A lone arginine interrupts a run of aliphatic residues in one loop of the target, a cyclophilin TM1367-like domain-containing protein from Thermoprotei. This loop and a neighbouring helical surface make up most of the site considered here.

The target sequence is: MCDLRIAVKRPNGSVLVEAEIYRDWCPLNYEIISAILPAKARAYTLDSYAVYFTLGIRVLLEKPYESAKPGDVLVIPYTNSIAVVIEPVEKLRFKSTLIGKTVGGFETLRNIRKGEPVIIDRVTKSKASGAAPWERGR

The starting design, a 64-residue minibinder, is: GRITKNMVRFVRILLEQGKYNPEVLEDFLKKAEGGAKYISDEDLQKLKRAHPEDAKVFRRLLSR

This is the structural model for those sequences.
Amino acid sequence: MCDLRIAVKRPNGSVLVEAEIYRDWCPLNYEIISAILPAKARAYTLDSYAVYFTLGIRVLLEKPYESAKPGDVLVIPYTNSIAVVIEPVEKLRFKSTLIGKTVGGFETLRNIRKGEPVIIDRVTKSKASGAAPWERGR
Amino acid sequence: GRITKNMVRFVRILLEQGKYNPEVLEDFLKKAEGGAKYISDEDLQKLKRAHPEDAKVFRRLLSR
Repeated sequence: MCDLRIAVKRPNGSVLVEAEIYRDWCPLNYEIISAILPAKARAYTLDSYAVYFTLGIRVLLEKPYESAKPGDVLVIPYTNSIAVVIEPVEKLRFKSTLIGKTVGGFETLRNIRKGEPVIIDRVTKSKASGAAPWERGR
Repeated sequence: GRITKNMVRFVRILLEQGKYNPEVLEDFLKKAEGGAKYISDEDLQKLKRAHPEDAKVFRRLLSR
């Protein structure tokens, strides 16, 4: 199911949110996002229902997505961004494409400061890393 | 590289969003929709020169 797992982190390394991006939902945006990681971005709130992270490149309206649920991950072409939905919304303010879902919680996003710098990068579960599963019990 | 369905779709969406020099994109689509299976090196360089920020995406979509 998951073709790419990403984390949005503060510069100090604190993870704000993790997400899975599903290639089958958004093959073009998947390739765009895959090509730019790791990416520096800035975080902003959107009408209390989402937080978006501005990218340095365009993303595409691949498939219109009108209403969203908490934990949905979108791209928003108008703001050149990836967004995480934190409250239900019946009609998105900007045309968006659903690209994935959060993994775990997103409550940290409620405390985002306007324009806060973040880093978006892959969560590598590489076989070469050999990271022990017991490190992931928290 | 081999022209894929997603490469054609990507170029079409770029034209629809209207942010770039359309002539090179239109030339590509004309060839692809006319039956071309592969992009020439010359035509790929034209795409990359006209749309340099998309060069990595072009490579990923042509190699997949």

All structures and effects described here come from computation, not from experiment. Each step makes one swap in the binder and compares the variant with the running best. At first this is the starting design, which cannot be placed reliably on the target, so its residues have no assignable contacts.

Step 1, F10R, replaces an aromatic ring in the binder's first helix with a charged side chain. The swap is predicted to impair binding. The variant has no dependable placement either, so the idea that this position needs a hydrophobic group rests on chemistry alone.

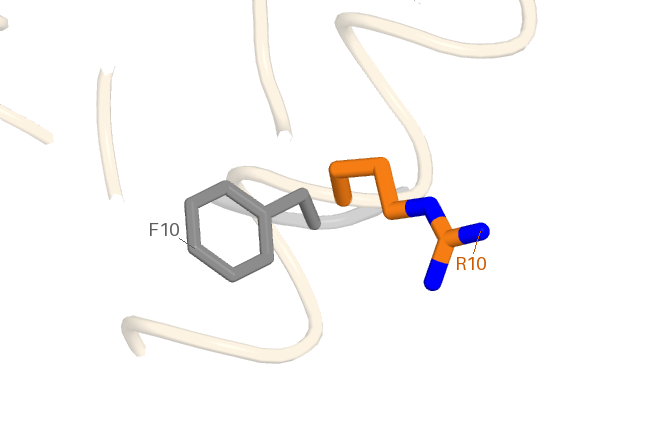
F10R, with the old binder laid onto the new pose, the old side chain gray and the new one orange; target residues, blue in these close-ups, are here too distant to be drawn. Here and below, any dashes link polar atoms that lie close in one sampled model; some don't hold up in repeat predictions, and the text doesn't count them.

Step 2, L61F, enlarges a leucine in the binder's fourth helix whose partners are unknown. Predicted affinity stays about the same, and the swap is not kept. The new ring lies against target L28 and E31, but this contact brings no evident advantage.

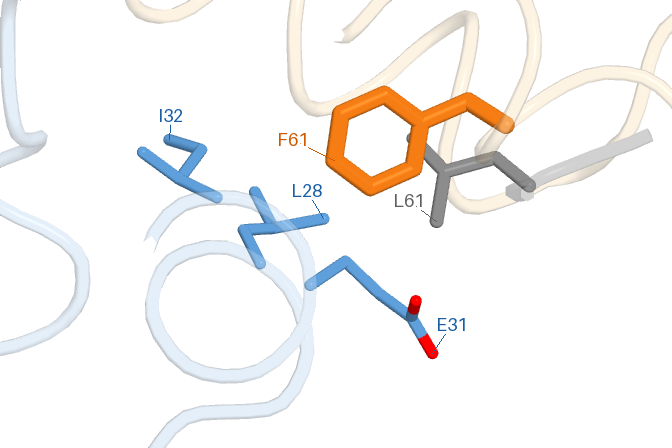
Binder swap L61F with target L28, E31 and I32.

In step 3, N6Y puts a bulky aromatic residue in place of a small polar one in helix 1. The result is a predicted loss. Tyrosine may be too large here, although neither version is positioned well enough to show it.

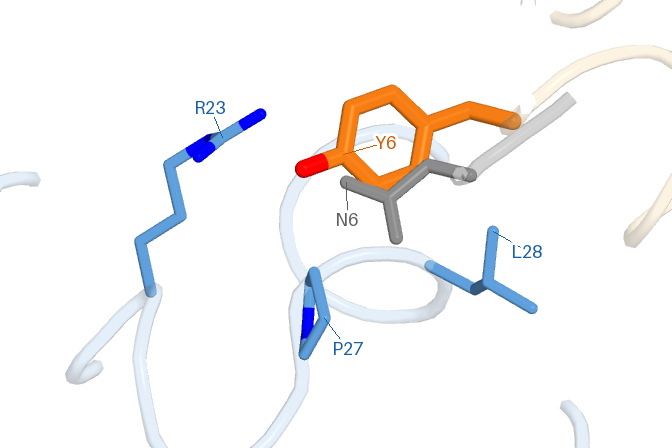
N6Y beside target R23, P27 and L28.

Step 4, I13K, exchanges a branched hydrophobic residue of the same helix for a flexible cation. This is expected to reduce affinity. No contacts can be assigned, but the loss of nonpolar surface is a plausible cause.

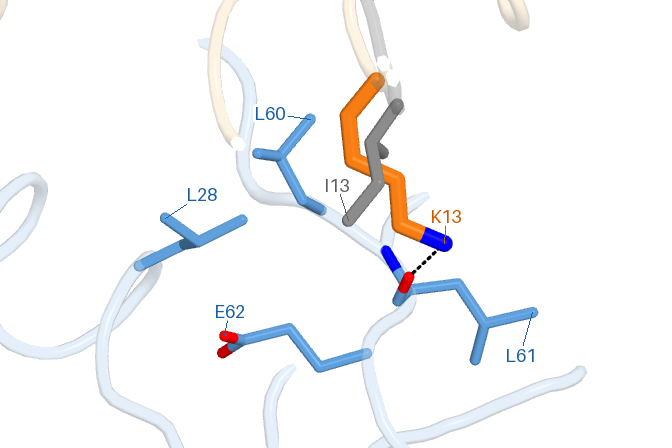
I13K with target L28, L60, L61 and E62.

Step 5 makes the conservative swap R64K at the binder's C-terminus. Predicted binding is essentially unchanged, and arginine stays. Both side chains are positive, and the binder's position on the target remains uncertain.

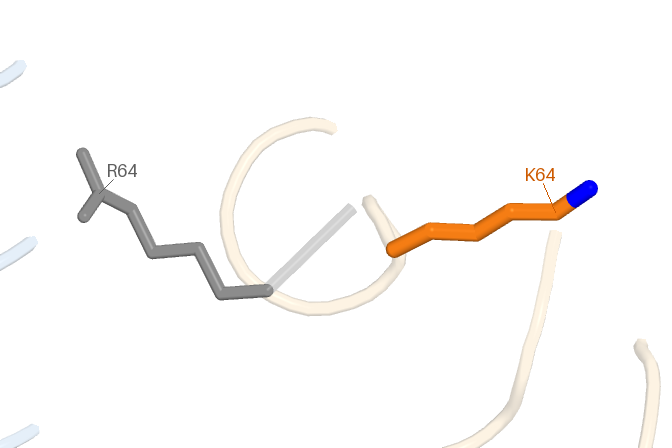
R64K, with the old binder laid onto the new pose and no target residue near enough to draw.

In step 6, K19W places a large ring in the loop after helix 1, where the lysine has no known partner. Neither a gain nor a loss is predicted, so the swap is set aside. The model offers no trustworthy contacts for the tryptophan.

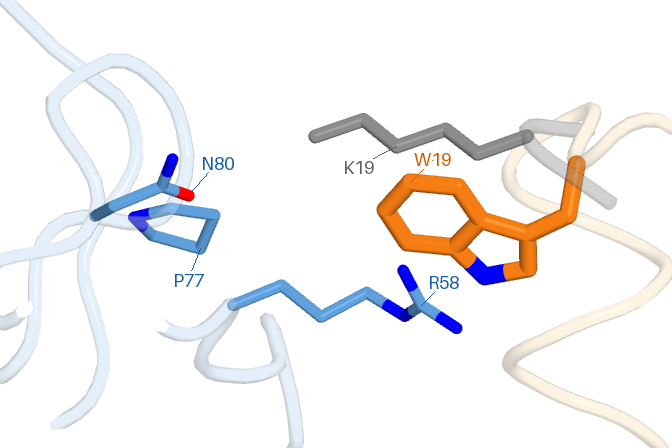
K19W near target R58, P77 and N80.

Step 7 returns to the binder's F10 with F10V, which keeps the position hydrophobic but shrinks it. Affinity is expected to fall. The placement is still unresolved, but the losses with both arginine and valine suggest that this position needs size as well as nonpolar character.

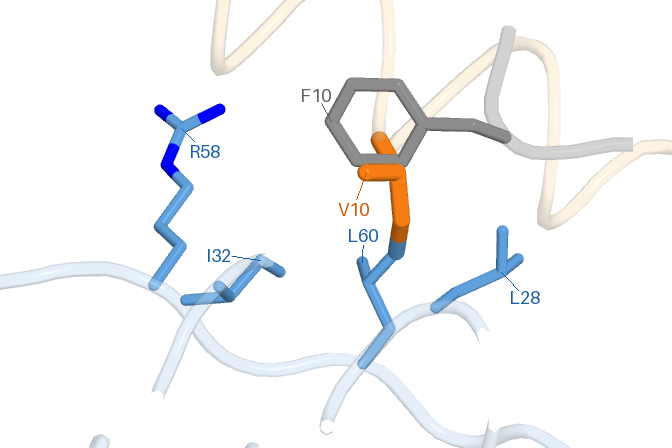
F10V with target L28, I32, R58 and L60.

Step 8, R9E, reverses a charge on helix 1. It is predicted to impair binding, and the starting design remains the running best. An acidic side chain could be repelled by the site's glutamates, though there is no reliable structure to confirm this.

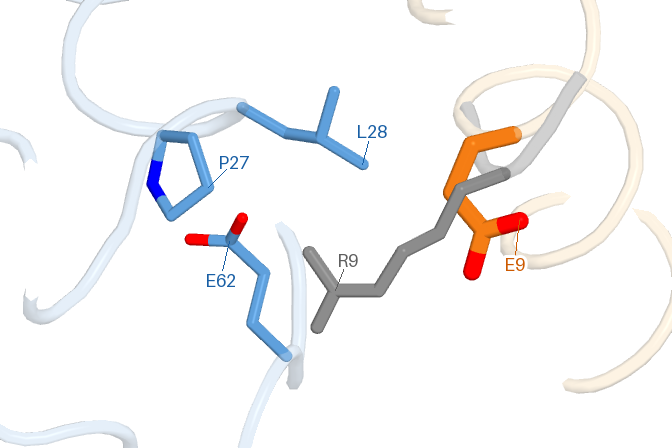
R9E alongside target P27, L28 and E62.

Step 9, D54F, replaces an aspartate of undefined contacts in the loop before the binder's fourth helix. The predicted gain is large, and this variant becomes the running best. The binder now has a defined position, with F54 resting against target I32, I57 and R58. The ring probably bridges the target's helix and loop by covering their isoleucines, a nonpolar surface on which a carboxylate would be costly to bury.

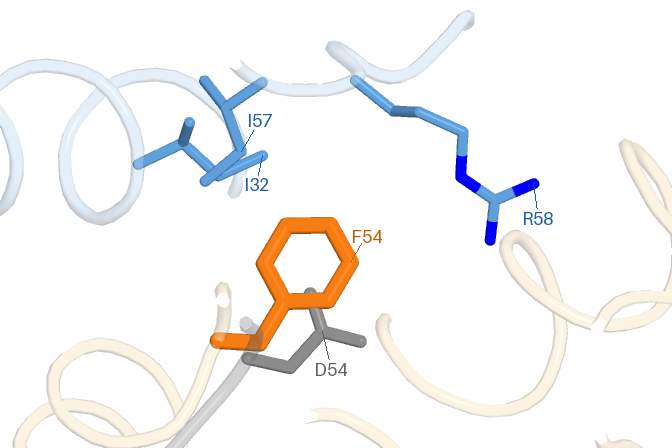
D54F with target I32, I57 and R58.

In step 10, L61Y alters the binder leucine that, with F54 present, lies against target E31. A large predicted loss follows, and the complex can no longer be modelled with confidence. Phenylalanine was tolerated here, but in the design without F54, so either the added hydroxyl or the bulk of a ring in a better-defined interface could be responsible.

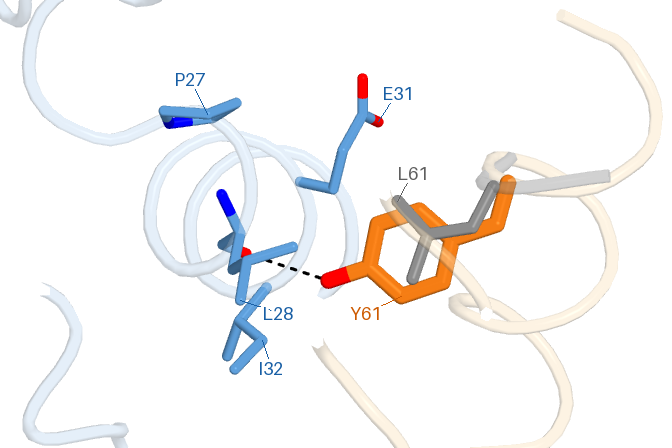
Binder swap L61Y with target P27, L28, E31 and I32.

Step 11, R64Q, removes the charge of the terminal arginine, which has no lasting contact with the target. The swap is expected to reduce affinity sharply. Q64 hydrogen-bonds to target R23 and E31, and binder K19 and Y20 meet target R58, but binder F54 leaves target I32 and binder V57 leaves target E31. The binder seems to shift, trading valuable packing for less useful contacts. Lysine, neutral in effect on the starting design, had preserved the charge.

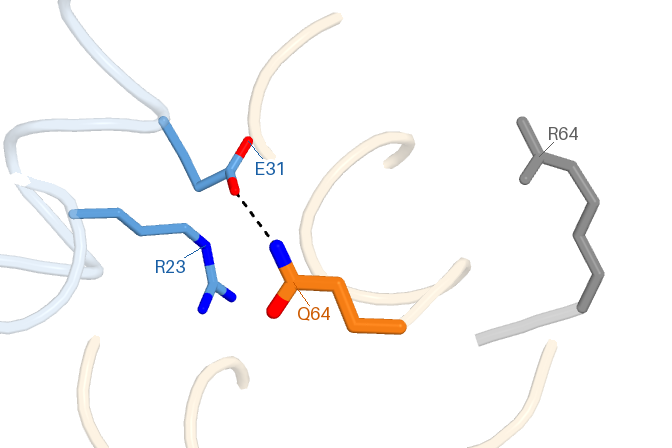
R64Q with target R23 and E31, the old binder laid onto the new pose.

Step 12, G18A, adds a methyl group to a loop glycine that only grazes target R58. Binding is predicted to suffer. A18 sits against R58, but binder L14 and Q17 lose their packing with target L60, and Q17 loses its hydrogen bond to the backbone of target V59. Glycine may permit a turn that keeps the end of helix 1 seated.

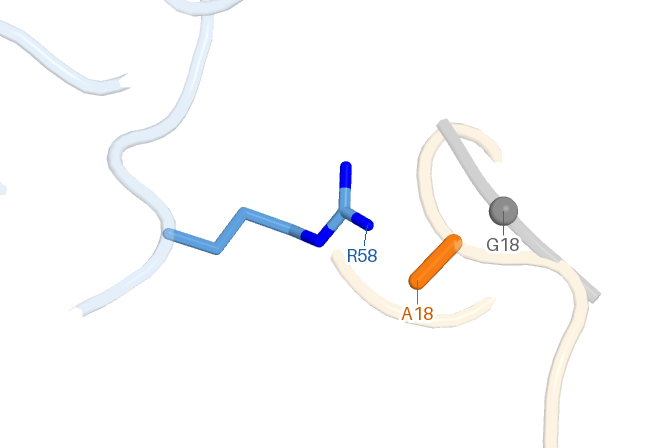
G18A next to target R58.

In step 13, K19A trims the adjacent lysine, which has no consistent partner on the target. This is expected to enhance affinity, and the running best becomes D54F+K19A. Alanine only brushes target R58, so new packing explains little. Removing a positive charge near that arginine may help. Tryptophan also removed it, without benefit, but is far bulkier and was tested without F54.

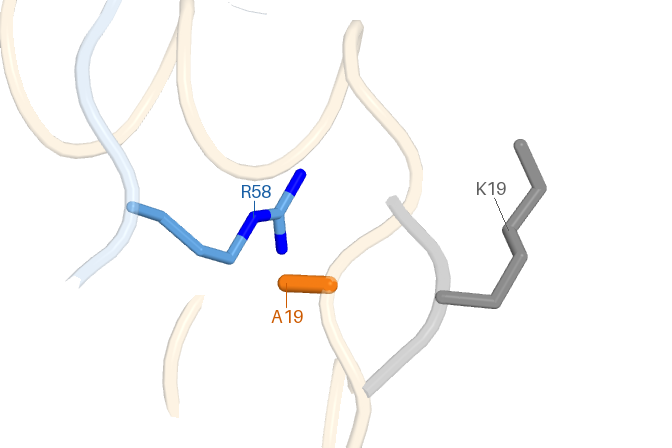
K19A beside target R58.

Step 14, Q17F, changes a helix 1 glutamine that hydrogen-bonds to the backbone of target V59 and L61, lies against L60 and also has a backbone hydrogen bond with R58. The swap is predicted to impair binding severely. F17 touches target L60 and P77 but makes none of those bonds. Binder R60 reaches target A35 as binder K56 leaves it, and F54 parts from target I32. A ring apparently cannot stand in for an amide that pairs with exposed main chain.

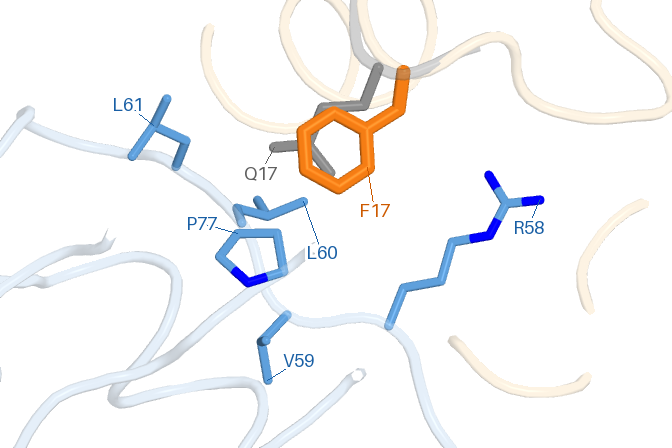
Q17F with target R58, V59, L60, L61 and P77.

Step 15, N6M, lengthens a binder residue that rests on target P27 and L28. The outcome is a predicted loss. Methionine keeps both neighbours and binder R60 gains target A35, but F54 loses target I32 and V57 loses target E31. Together with N6Y, this suggests that larger side chains here disturb the seating of the binder.

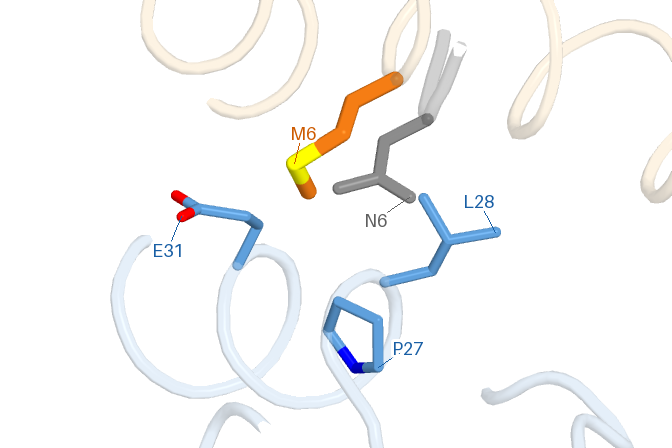
N6M with target P27, L28 and E31.

In step 16, R9I replaces an arginine that lies along target L28 and forms a salt bridge with target E62. The change is expected to reduce affinity. Isoleucine retains the L28 contact but cannot pair with the glutamate. A need for positive charge would account for both this result and that of R9E.

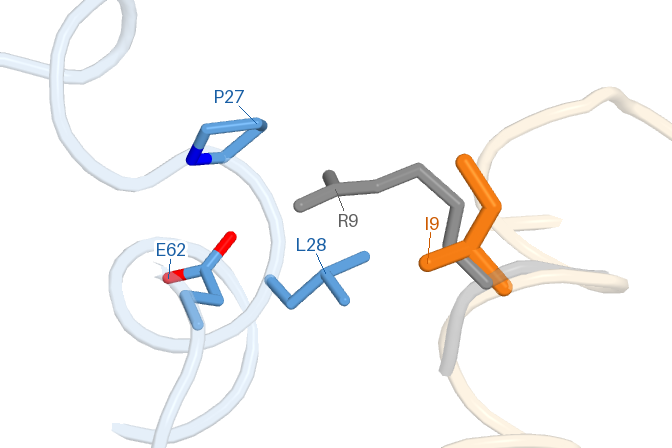
R9I near target P27, L28 and E62.

Step 17, F54W, enlarges the ring that touches target I32 and I57 in the running best. The predicted loss is large. Tryptophan keeps both partners and adds target R58, so the contacts alone do not explain it. The indole may simply fit this patch less well than a phenyl ring.

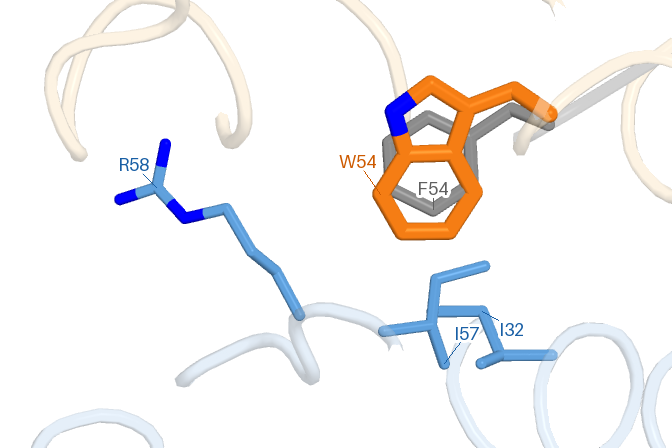
F54W against target I32, I57 and R58.

Step 18, D41E, extends an acidic residue in the binder's third helix that makes no regular contact with the target. Expected affinity holds level, and the swap is not carried forward. E41 likewise stays clear of the interface, and a new contact between binder R60 and target A35 makes no apparent difference.

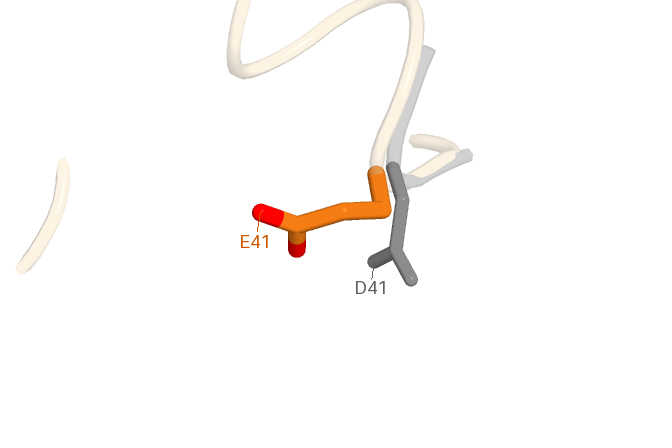
D41E, with no target residue close enough to be shown.

In step 19, Y20P exchanges a loop tyrosine with no stable target contact for proline. The swap is predicted to improve binding and is kept. P20 itself hardly reaches target R58, but binder A19 and F54 now both settle against that arginine. Proline restricts the backbone and may hold the loop in a shape that helps other residues pack.

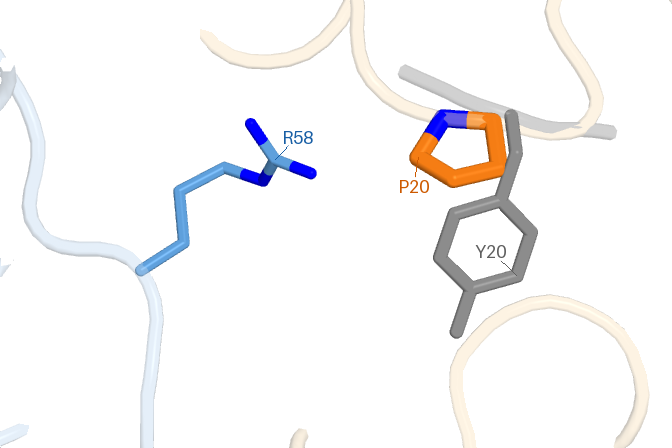
Y20P close to target R58.

The best design of the series is D54F+K19A+Y20P, with a confidently modelled interface and a large predicted gain over the start. Its sequence is: GRITKNMVRFVRILLEQGAPNPEVLEDFLKKAEGGAKYISDEDLQKLKRAHPEFAKVFRRLLSR

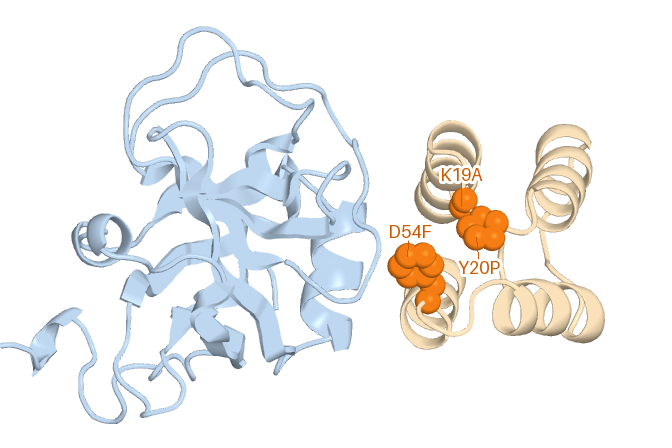
The whole final complex, with the target pale blue, the binder pale orange and the side chains that differ from the start as orange spheres.

The predictions favor a binder that covers the target's nonpolar L28, I32, I57 and L60 and satisfies the polar groups beside them. On the binder's first helix, this means a large hydrophobic residue at position 10, where phenylalanine spans target L28, I32 and L60, and aliphatic I13 and L14 against target L60. The same helix is best served by a compact N6 near target P27, a positive R9 for target E62, and Q17 to hydrogen-bond with the backbone of the target loop.

Elsewhere on the binder, position 54 favors phenylalanine strongly over both aspartate and tryptophan. Helix 4 adds K56 against target A35, V57 against target E31 and I32, and a salt bridge from R60 to target E31, although none of these binder positions was varied. Around target R58, the preferred binder loop has glycine at 18, alanine at 19 and proline at 20.

The predictions argue against added bulk at binder positions 6 and 18, positive charge at 10 or 13, loss of the positive charge at 9 or 64, phenylalanine at 17 and tyrosine at 61. Several of these swaps make new contacts and still lower the predicted affinity, so an added contact is best judged by whether the existing packing and hydrogen bonds survive it.